Engineer: The target is the Tol-pal system protein YbgF from Hyphomicrobiales: MATLPPGGGPKDQYDLGYGYVLRKDYPLAEQTFRDFLRRYPGDRLALDAQYWLGESLFLQKNFREAADAFLVLTQKAGTNPKGADAFLRLGQSLAALNQKDMACASFAQVGARYPRASVNVKQAVEREQKRVHCL

The starting binder is: MEEVKRALARIYERFLKMDVREQRRFLRELMRESSEVMKRLEEEAKGEEERMRAIHIILMIEAVLAAMILKLRAAE

Co-folded model of the target and the binder:
Amino acid sequence: MATLPPGGGPKDQYDLGYGYVLRKDYPLAEQTFRDFLRRYPGDRLALDAQYWLGESLFLQKNFREAADAFLVLTQKAGTNPKGADAFLRLGQSLAALNQKDMACASFAQVGARYPRASVNVKQAVEREQKRVHCL
Amino acid sequence: MEEVKRALARIYERFLKMDVREQRRFLRELMRESSEVMKRLEEEAKGEEERMRAIHIILMIEAVLAAMILKLRAAE
């Protein structure tokens, strides 16, 4: 019987990427999650992989690509709680790019679309809105 | 970009003149239509500048939708 494709299944690829996050190897985490999303775009871990791709880019201070990655997550998350985290990080990425109006628009989505987001996320949004002067 | 802002402002002004039942129907339809527009903007953006412009437009659309959602929640 022929051996199945290398790298195992989507869970193994995801665990590899998350291992790089834990070791703070964000360039390898980024590459690993990009490969996950290319191979397994419909997998149940795809939203989580998209989140860690964005987070890995954000922690590398690659704010332009982080914004792209988090925007994709906001469009795919639906009611998934990672949507709130995605709008927070998208706003932070846009603020780092000196895009105040865009950052404020992103922060506003958390309160509007994720009323059951965690207290920690809601408080972070509030702090960011004050820091960038959204009001 | 100013033309997009003006168009969205006009849409919001029309929304405010509707009663609550009409506002709910209008928002539901607008969310469907804007989802298609935002998807096309992402798919058609081919360079760094086009991607940033697409993100800006998408977030302006999202901001208007958020304002409508919050307005309707306050009426409940």
């Amino acid at each position: 019987m022929a051996t199945l494709p290398p790298g195992g299944g989507p869970k193994d690829q995801y665990d590899l990427g998350y291992g790089y996050v834990l070791r703070k190897d964000y360039p390898l985490a980024e590459q690993t999650f990009r490969d996950f999303l290319r191979r397994y775009p419909g997998d149940r871990l795809a939203l989580d992989a998209q989140y860690w791709l964005g987070e890995s880019l954000f922690l590398q201070k690659n704010f332009r690509e982080a914004a792209d990655a988090f925007l994709v997550l906001t469009q795919k998350a639906g009611t998934n709680p990672k949507g709130a985290d995605a709008f927070l990080r998208l706003g932070q990425s846009l603020a780092a790019l000196n895009q105040k109006d865009m950052a404020c628009a992103s922060f506003a989505q958390v309160g509007a679309r994720y009323p059951r987001a965690s207290v920690n996320v809601k408080q972070a949004v509030e702090r960011e809105q004050k820091r960038v002067h959204c009001l | 970009m100013e033309e997009v802002k003006r168009a969205l402002a006009r849409i919001y002004e029309r929304f405010l003149k509707m009663d609550v039942r009409e506002q709910r129907r209008f928002l539901r339809e607008l969310m469907r239509e804007s989802s298609e527009v935002m998807k096309r903007l992402e798919e058609e953006a081919k360079g760094e500048e086009e991607r940033m412009r697409a993100i800006h437009i998408i977030l302006m659309i999202e901001a208007v939708l958020a304002a409508m959602i919050l307005k309707l929640r306050a009426a409940e």

Analyst: Every structure and outcome here is a computed view of the interface, not a laboratory measurement.

Engineer: Is the effect of the binder substitution M38→S on affinity positive, negative, or null?

Analyst: Null, by prediction. With either residue at this helix 2 position, the binder has no reliable placement on the target, so there are no contacts to compare. The start remains the template, our best design so far.

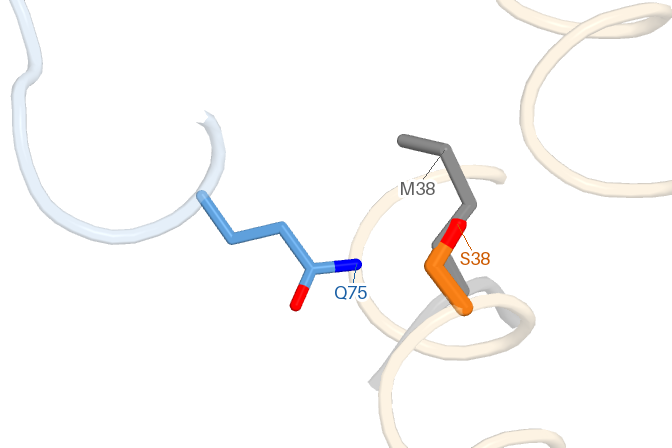
M38→S near target Q75, with the old side chain gray, the new one orange and the target's residues blue. In every panel, a dashed line is a polar contact in that particular model; a bond that most other predictions lack is treated as absent in the text.

Engineer: Does A66→G impair binding?

Analyst: No, it greatly improves predicted binding and becomes the template. The binder now takes a defined position, with G66 in helix 3 just grazing target Q109, A112 and R113. Alanine's methyl group probably leaves too little room for this close approach.

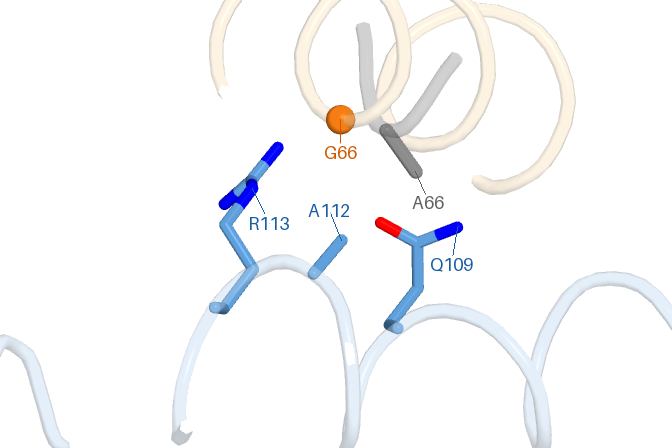
A66→G beside target Q109, A112 and R113.

Engineer: Does E62→Y favour binding or disfavour it?

Analyst: It favours predicted binding and is kept. The helix 3 glutamate hydrogen-bonds to target Q75, touches Q109 and forms a salt bridge with R113. Tyrosine hydrogen-bonds to target T74 and lies against T74, F87, Q109 and R113, suggesting that aromatic packing outweighs the charge pair. Binder E42 also leaves target V72 and bonds to Q75.

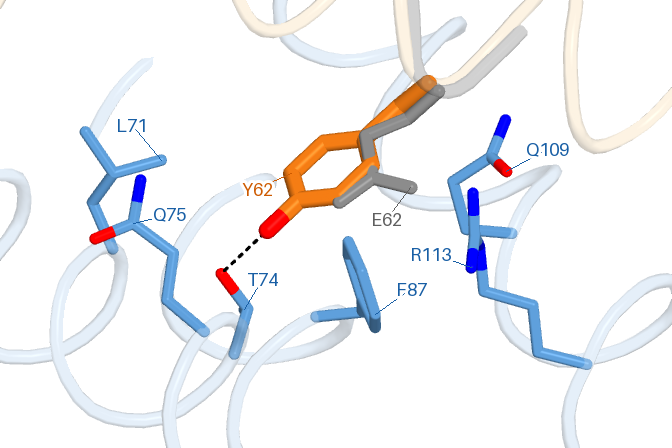
E62→Y among target T74, Q75, F87, Q109 and R113.

Engineer: True or false: the Y62→L variant would outperform the template.

Analyst: False, it is predicted to fall far short. Leucine still meets target F87 and Q109 and has a backbone hydrogen bond with R113, but loses T74, probably for want of tyrosine's reach and hydroxyl. Binder E42 and M52 also lose target Q75 and Q99, respectively.

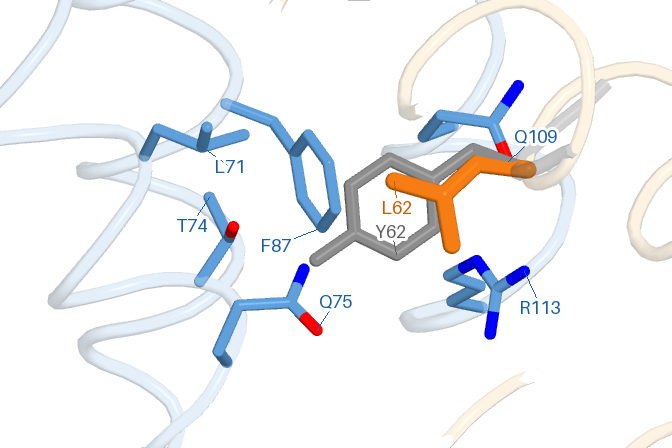
Y62→L with target T74, F87, Q109 and R113.

Engineer: What would you anticipate from I55→Y?

Analyst: A decline in predicted binding. In helix 3, isoleucine rests on target M102, while tyrosine reaches A67, D68, L71 and L94 and hydrogen-bonds to D68. However, binder E42 loses its bond to target Q75, and binder Y62 its packing on target T74. The larger ring may gain its contacts by unsettling others.

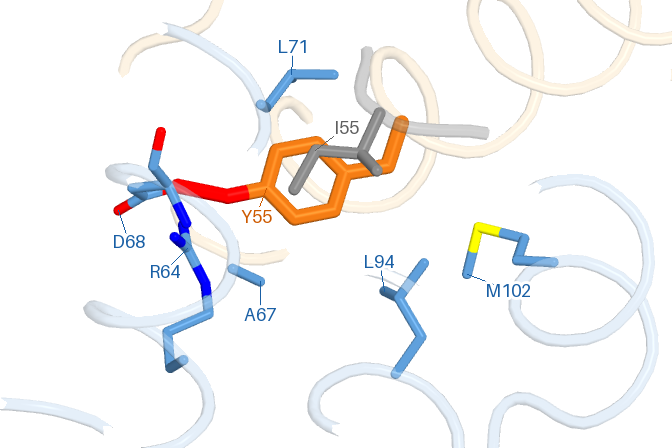
I55→Y amid target A67, D68, L71, L94 and M102.

Engineer: Would the binder bind better or worse after I58→Q?

Analyst: Worse, the prediction says. This helix 3 isoleucine leans on target L71. Glutamine keeps that contact and adds a hydrogen bond to target Q75, which may not repay the cost of placing this polar side chain beside a leucine.

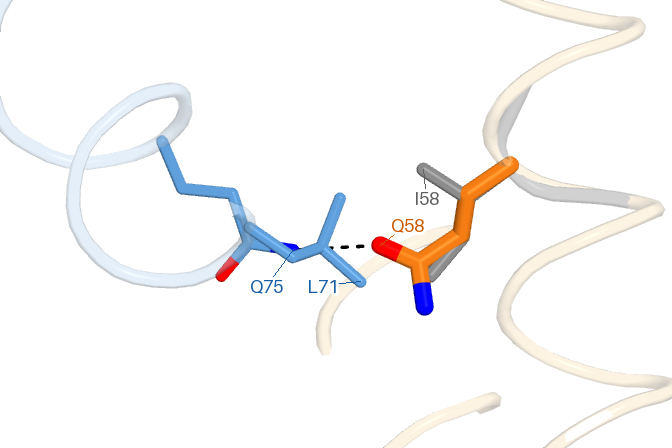
I58→Q next to target L71 and Q75.

Engineer: Is the effect of I58→H positive, negative, or null?

Analyst: Strongly negative for modelled affinity. Histidine also retains target L71, and both touches and hydrogen-bonds to Q75. Those contacts don't explain the drop, though a rigid ring could be awkward here.

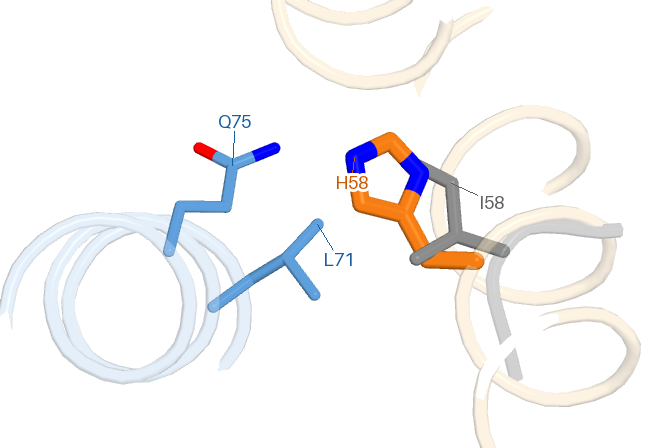
I58→H beside target L71 and Q75.

Engineer: Does I58→N impair binding?

Analyst: No, predicted binding is left intact, and the template keeps isoleucine. Asparagine contacts target L71 and bonds to Q75, while binder E42 loses its own bond there. Since glutamine makes the same contacts, polarity alone cannot explain this series. Asparagine's smaller size may make it easier to accommodate.

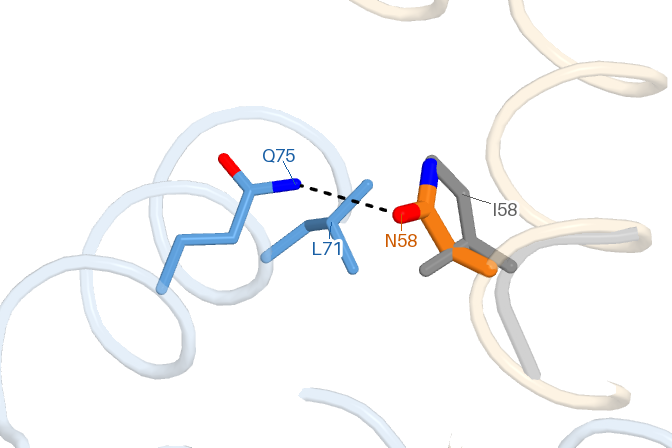
I58→N with target L71 and Q75.

Engineer: Does E42→R favour binding or disfavour it?

Analyst: It is predicted to favour it, and joins the template. From helix 2, arginine preserves glutamate's hydrogen bond to target Q75 and adds packing against L71, V72 and Q75. It forms no salt bridge, so its long side chain may matter more than its charge.

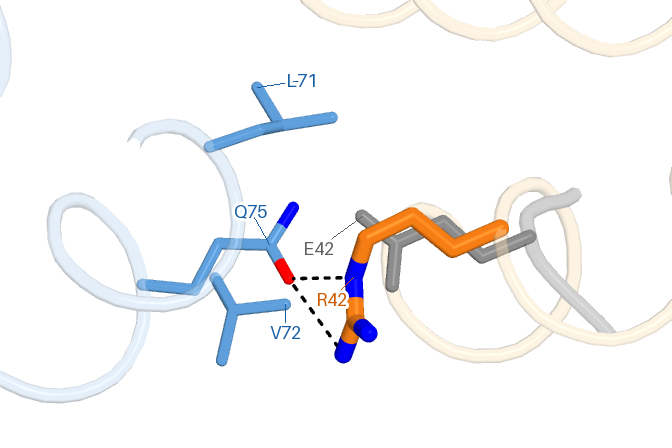
E42→R near target L71, V72 and Q75.

Engineer: True or false: M52→R would beat the template.

Analyst: False, it is expected to bind far worse. Methionine in helix 3 sits against target Q99, whereas arginine only brushes Q99 and M102. A charged group may be a poor replacement for that nonpolar packing.

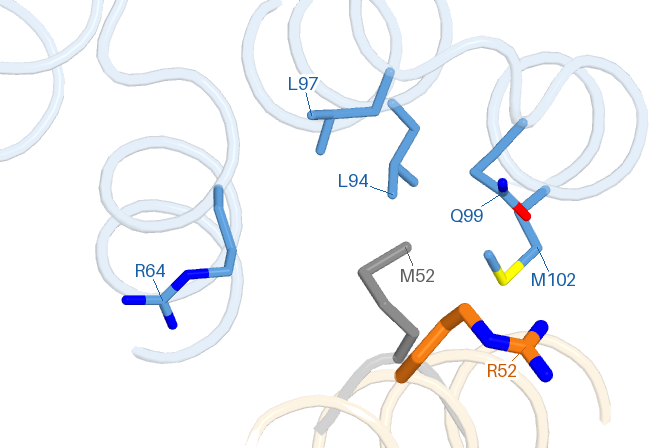
M52→R among target R64, L94, L97, Q99 and M102.

Engineer: What outcome would you anticipate for M38→N?

Analyst: A decline in computed binding. With the binder now seated, M38 rests against target Q75, which the shorter asparagine scarcely reaches. Lost packing is the likely cause. The earlier tie with serine comes from a binder with no settled interface to lose.

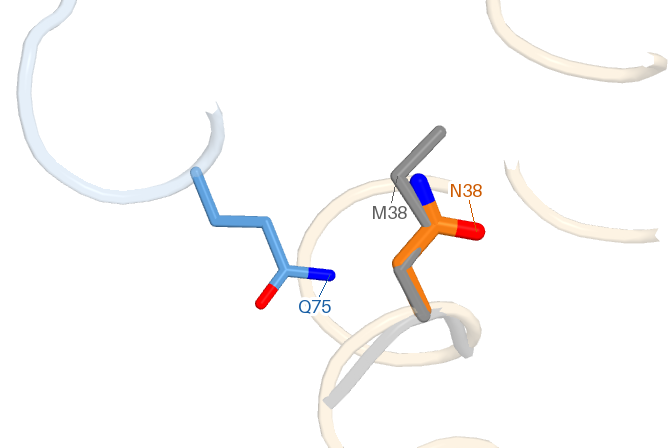
M38→N beside target Q75.

Engineer: Would binding be better or worse after L65→E?

Analyst: Better, as modelled, and this variant becomes the template. The helix 3 leucine hardly meets target R113, but glutamate forms a salt bridge with it, plausibly restoring the charge pairing given up at binder position 62. Binder Y62 also gains a backbone hydrogen bond with that arginine.

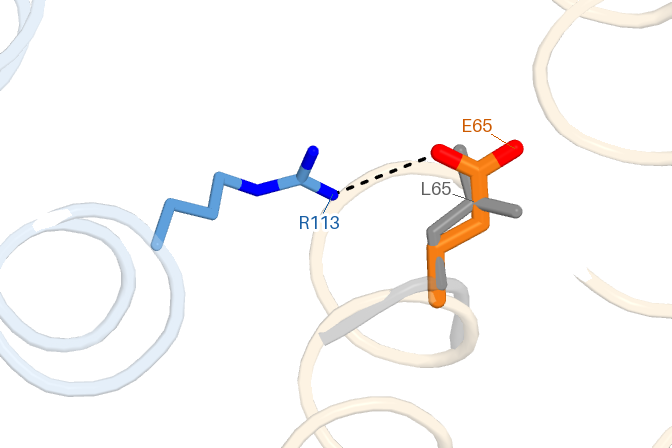
L65→E next to target R113.

Engineer: Is the effect of L59→W on affinity positive, negative, or null?

Analyst: Sharply negative, by prediction. Leucine in helix 3 nestles against target M102, A105 and S106. With tryptophan, the binder can no longer be placed reliably, which suggests that this space cannot hold so large a ring.

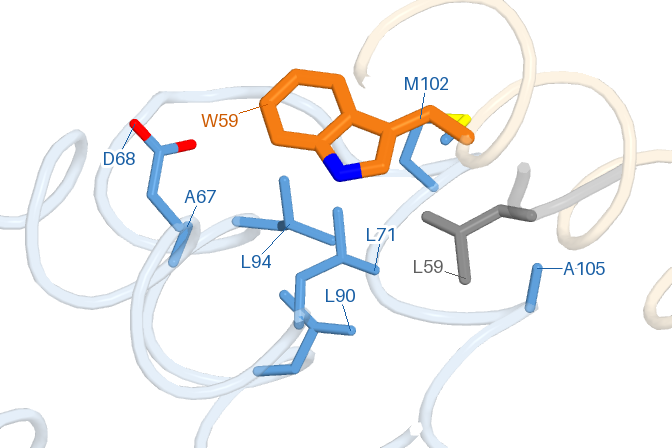
L59→W amid target L71, L90, L94, M102 and A105.

Engineer: Does R73→W impair binding?

Analyst: Yes, predicted binding is impaired. Near the end of helix 3, arginine hydrogen-bonds to the backbone of target A112 and lies against P115 in a target loop. Tryptophan makes no lasting contact, perhaps because it lacks arginine's flexible reach.

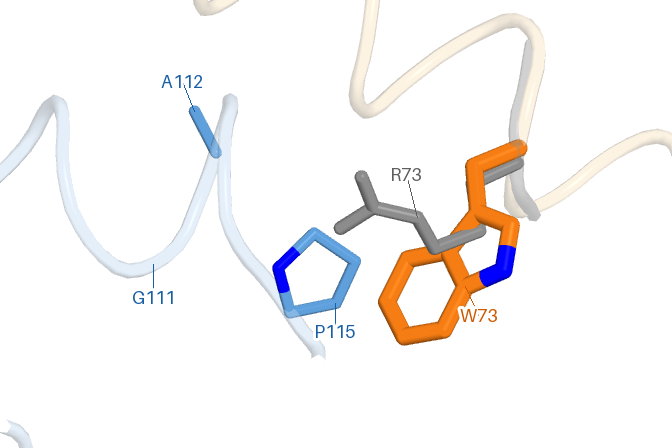
R73→W near target G111, A112 and P115.

Engineer: Does H56→K favour binding or disfavour it?

Analyst: Neither, the prediction suggests, so histidine stays. Both residues touch target M102 from helix 3, and lysine's hydrocarbon stem can apparently stand in for the ring.

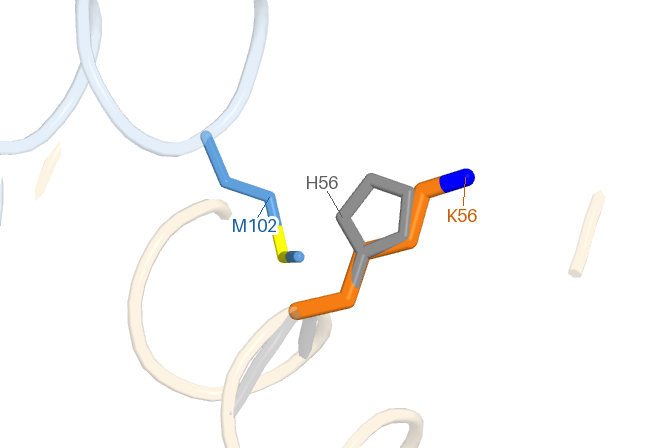
H56→K beside target M102.

Engineer: True or false: the I55→T variant would outperform the template.

Analyst: False, the two are predicted to tie, and isoleucine stays. In the current template it contacts target L94, while threonine contacts L71. A compact branched residue seems to fit where tyrosine's bulk is less welcome.

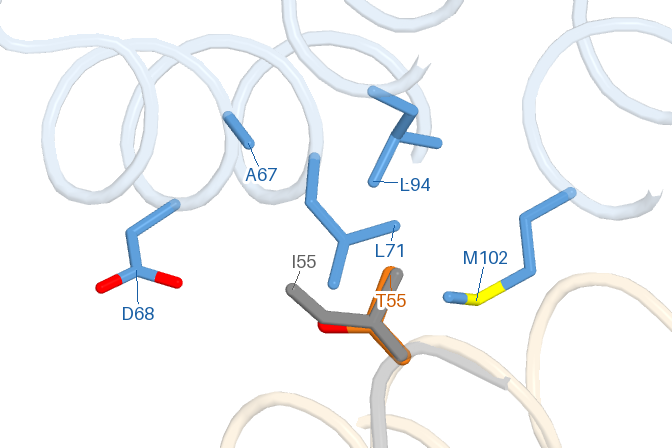
I55→T among target L71, L94 and M102.

Engineer: What would you anticipate from R73→F?

Analyst: A decline in predicted binding. Like tryptophan, phenylalanine gives up target A112 and P115 and finds no stable partner. Both results point to the value of a long side chain that can donate a hydrogen bond to the target backbone.

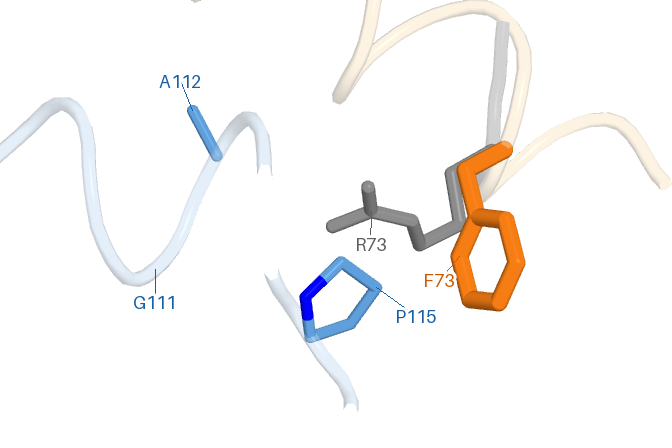
R73→F with target G111, A112 and P115.

Engineer: Which design is best overall?

Analyst: The one carrying E42→R + E62→Y + L65→E + A66→G, which has a confidently modelled interface and is predicted to bind far better than the start. Its sequence is: MEEVKRALARIYERFLKMDVREQRRFLRELMRESSEVMKRLREEAKGEEERMRAIHIILMIYAVEGAMILKLRAAE

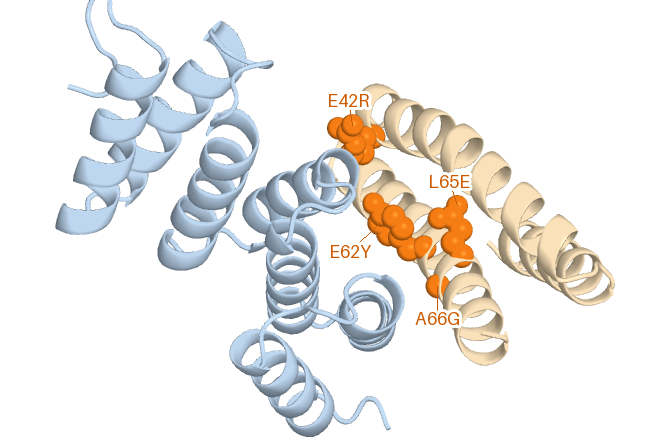
The final complex, with the target pale blue, the binder pale orange and the side chains that differ from the start as orange spheres.

Engineer: What does this target want from a binder?

Analyst: The predictions favour a closely fitting helix 3. That means glycine at binder position 66, leucine at 59 against target M102, A105 and S106, and tyrosine at 62, supplying packing and a hydrogen bond to target T74. Methionine is preferred at binder position 52, and at 38 in helix 2.

Around that core, they favour charged residues that reach a partner: binder R42 lying over target L71, V72 and Q75, binder E65 pairing with target R113, and binder R73 bonding to the backbone of target A112. Binder E48 and R51 form salt bridges with target R64 and D68, and binder I69 and L70 touch target R113 and A112, though no variant probes those positions.

The binder tolerates threonine at 55, lysine at 56 and asparagine at 58 without predicted gain. The predictions argue most strongly against alanine at 66, tryptophan at 59, leucine at 62, histidine at 58 and arginine at 52. They also disfavour asparagine at 38, tryptophan or phenylalanine at 73, tyrosine at 55 and glutamine at 58. Those last two add hydrogen bonds and still lose, so fit appears to matter more than extra contacts.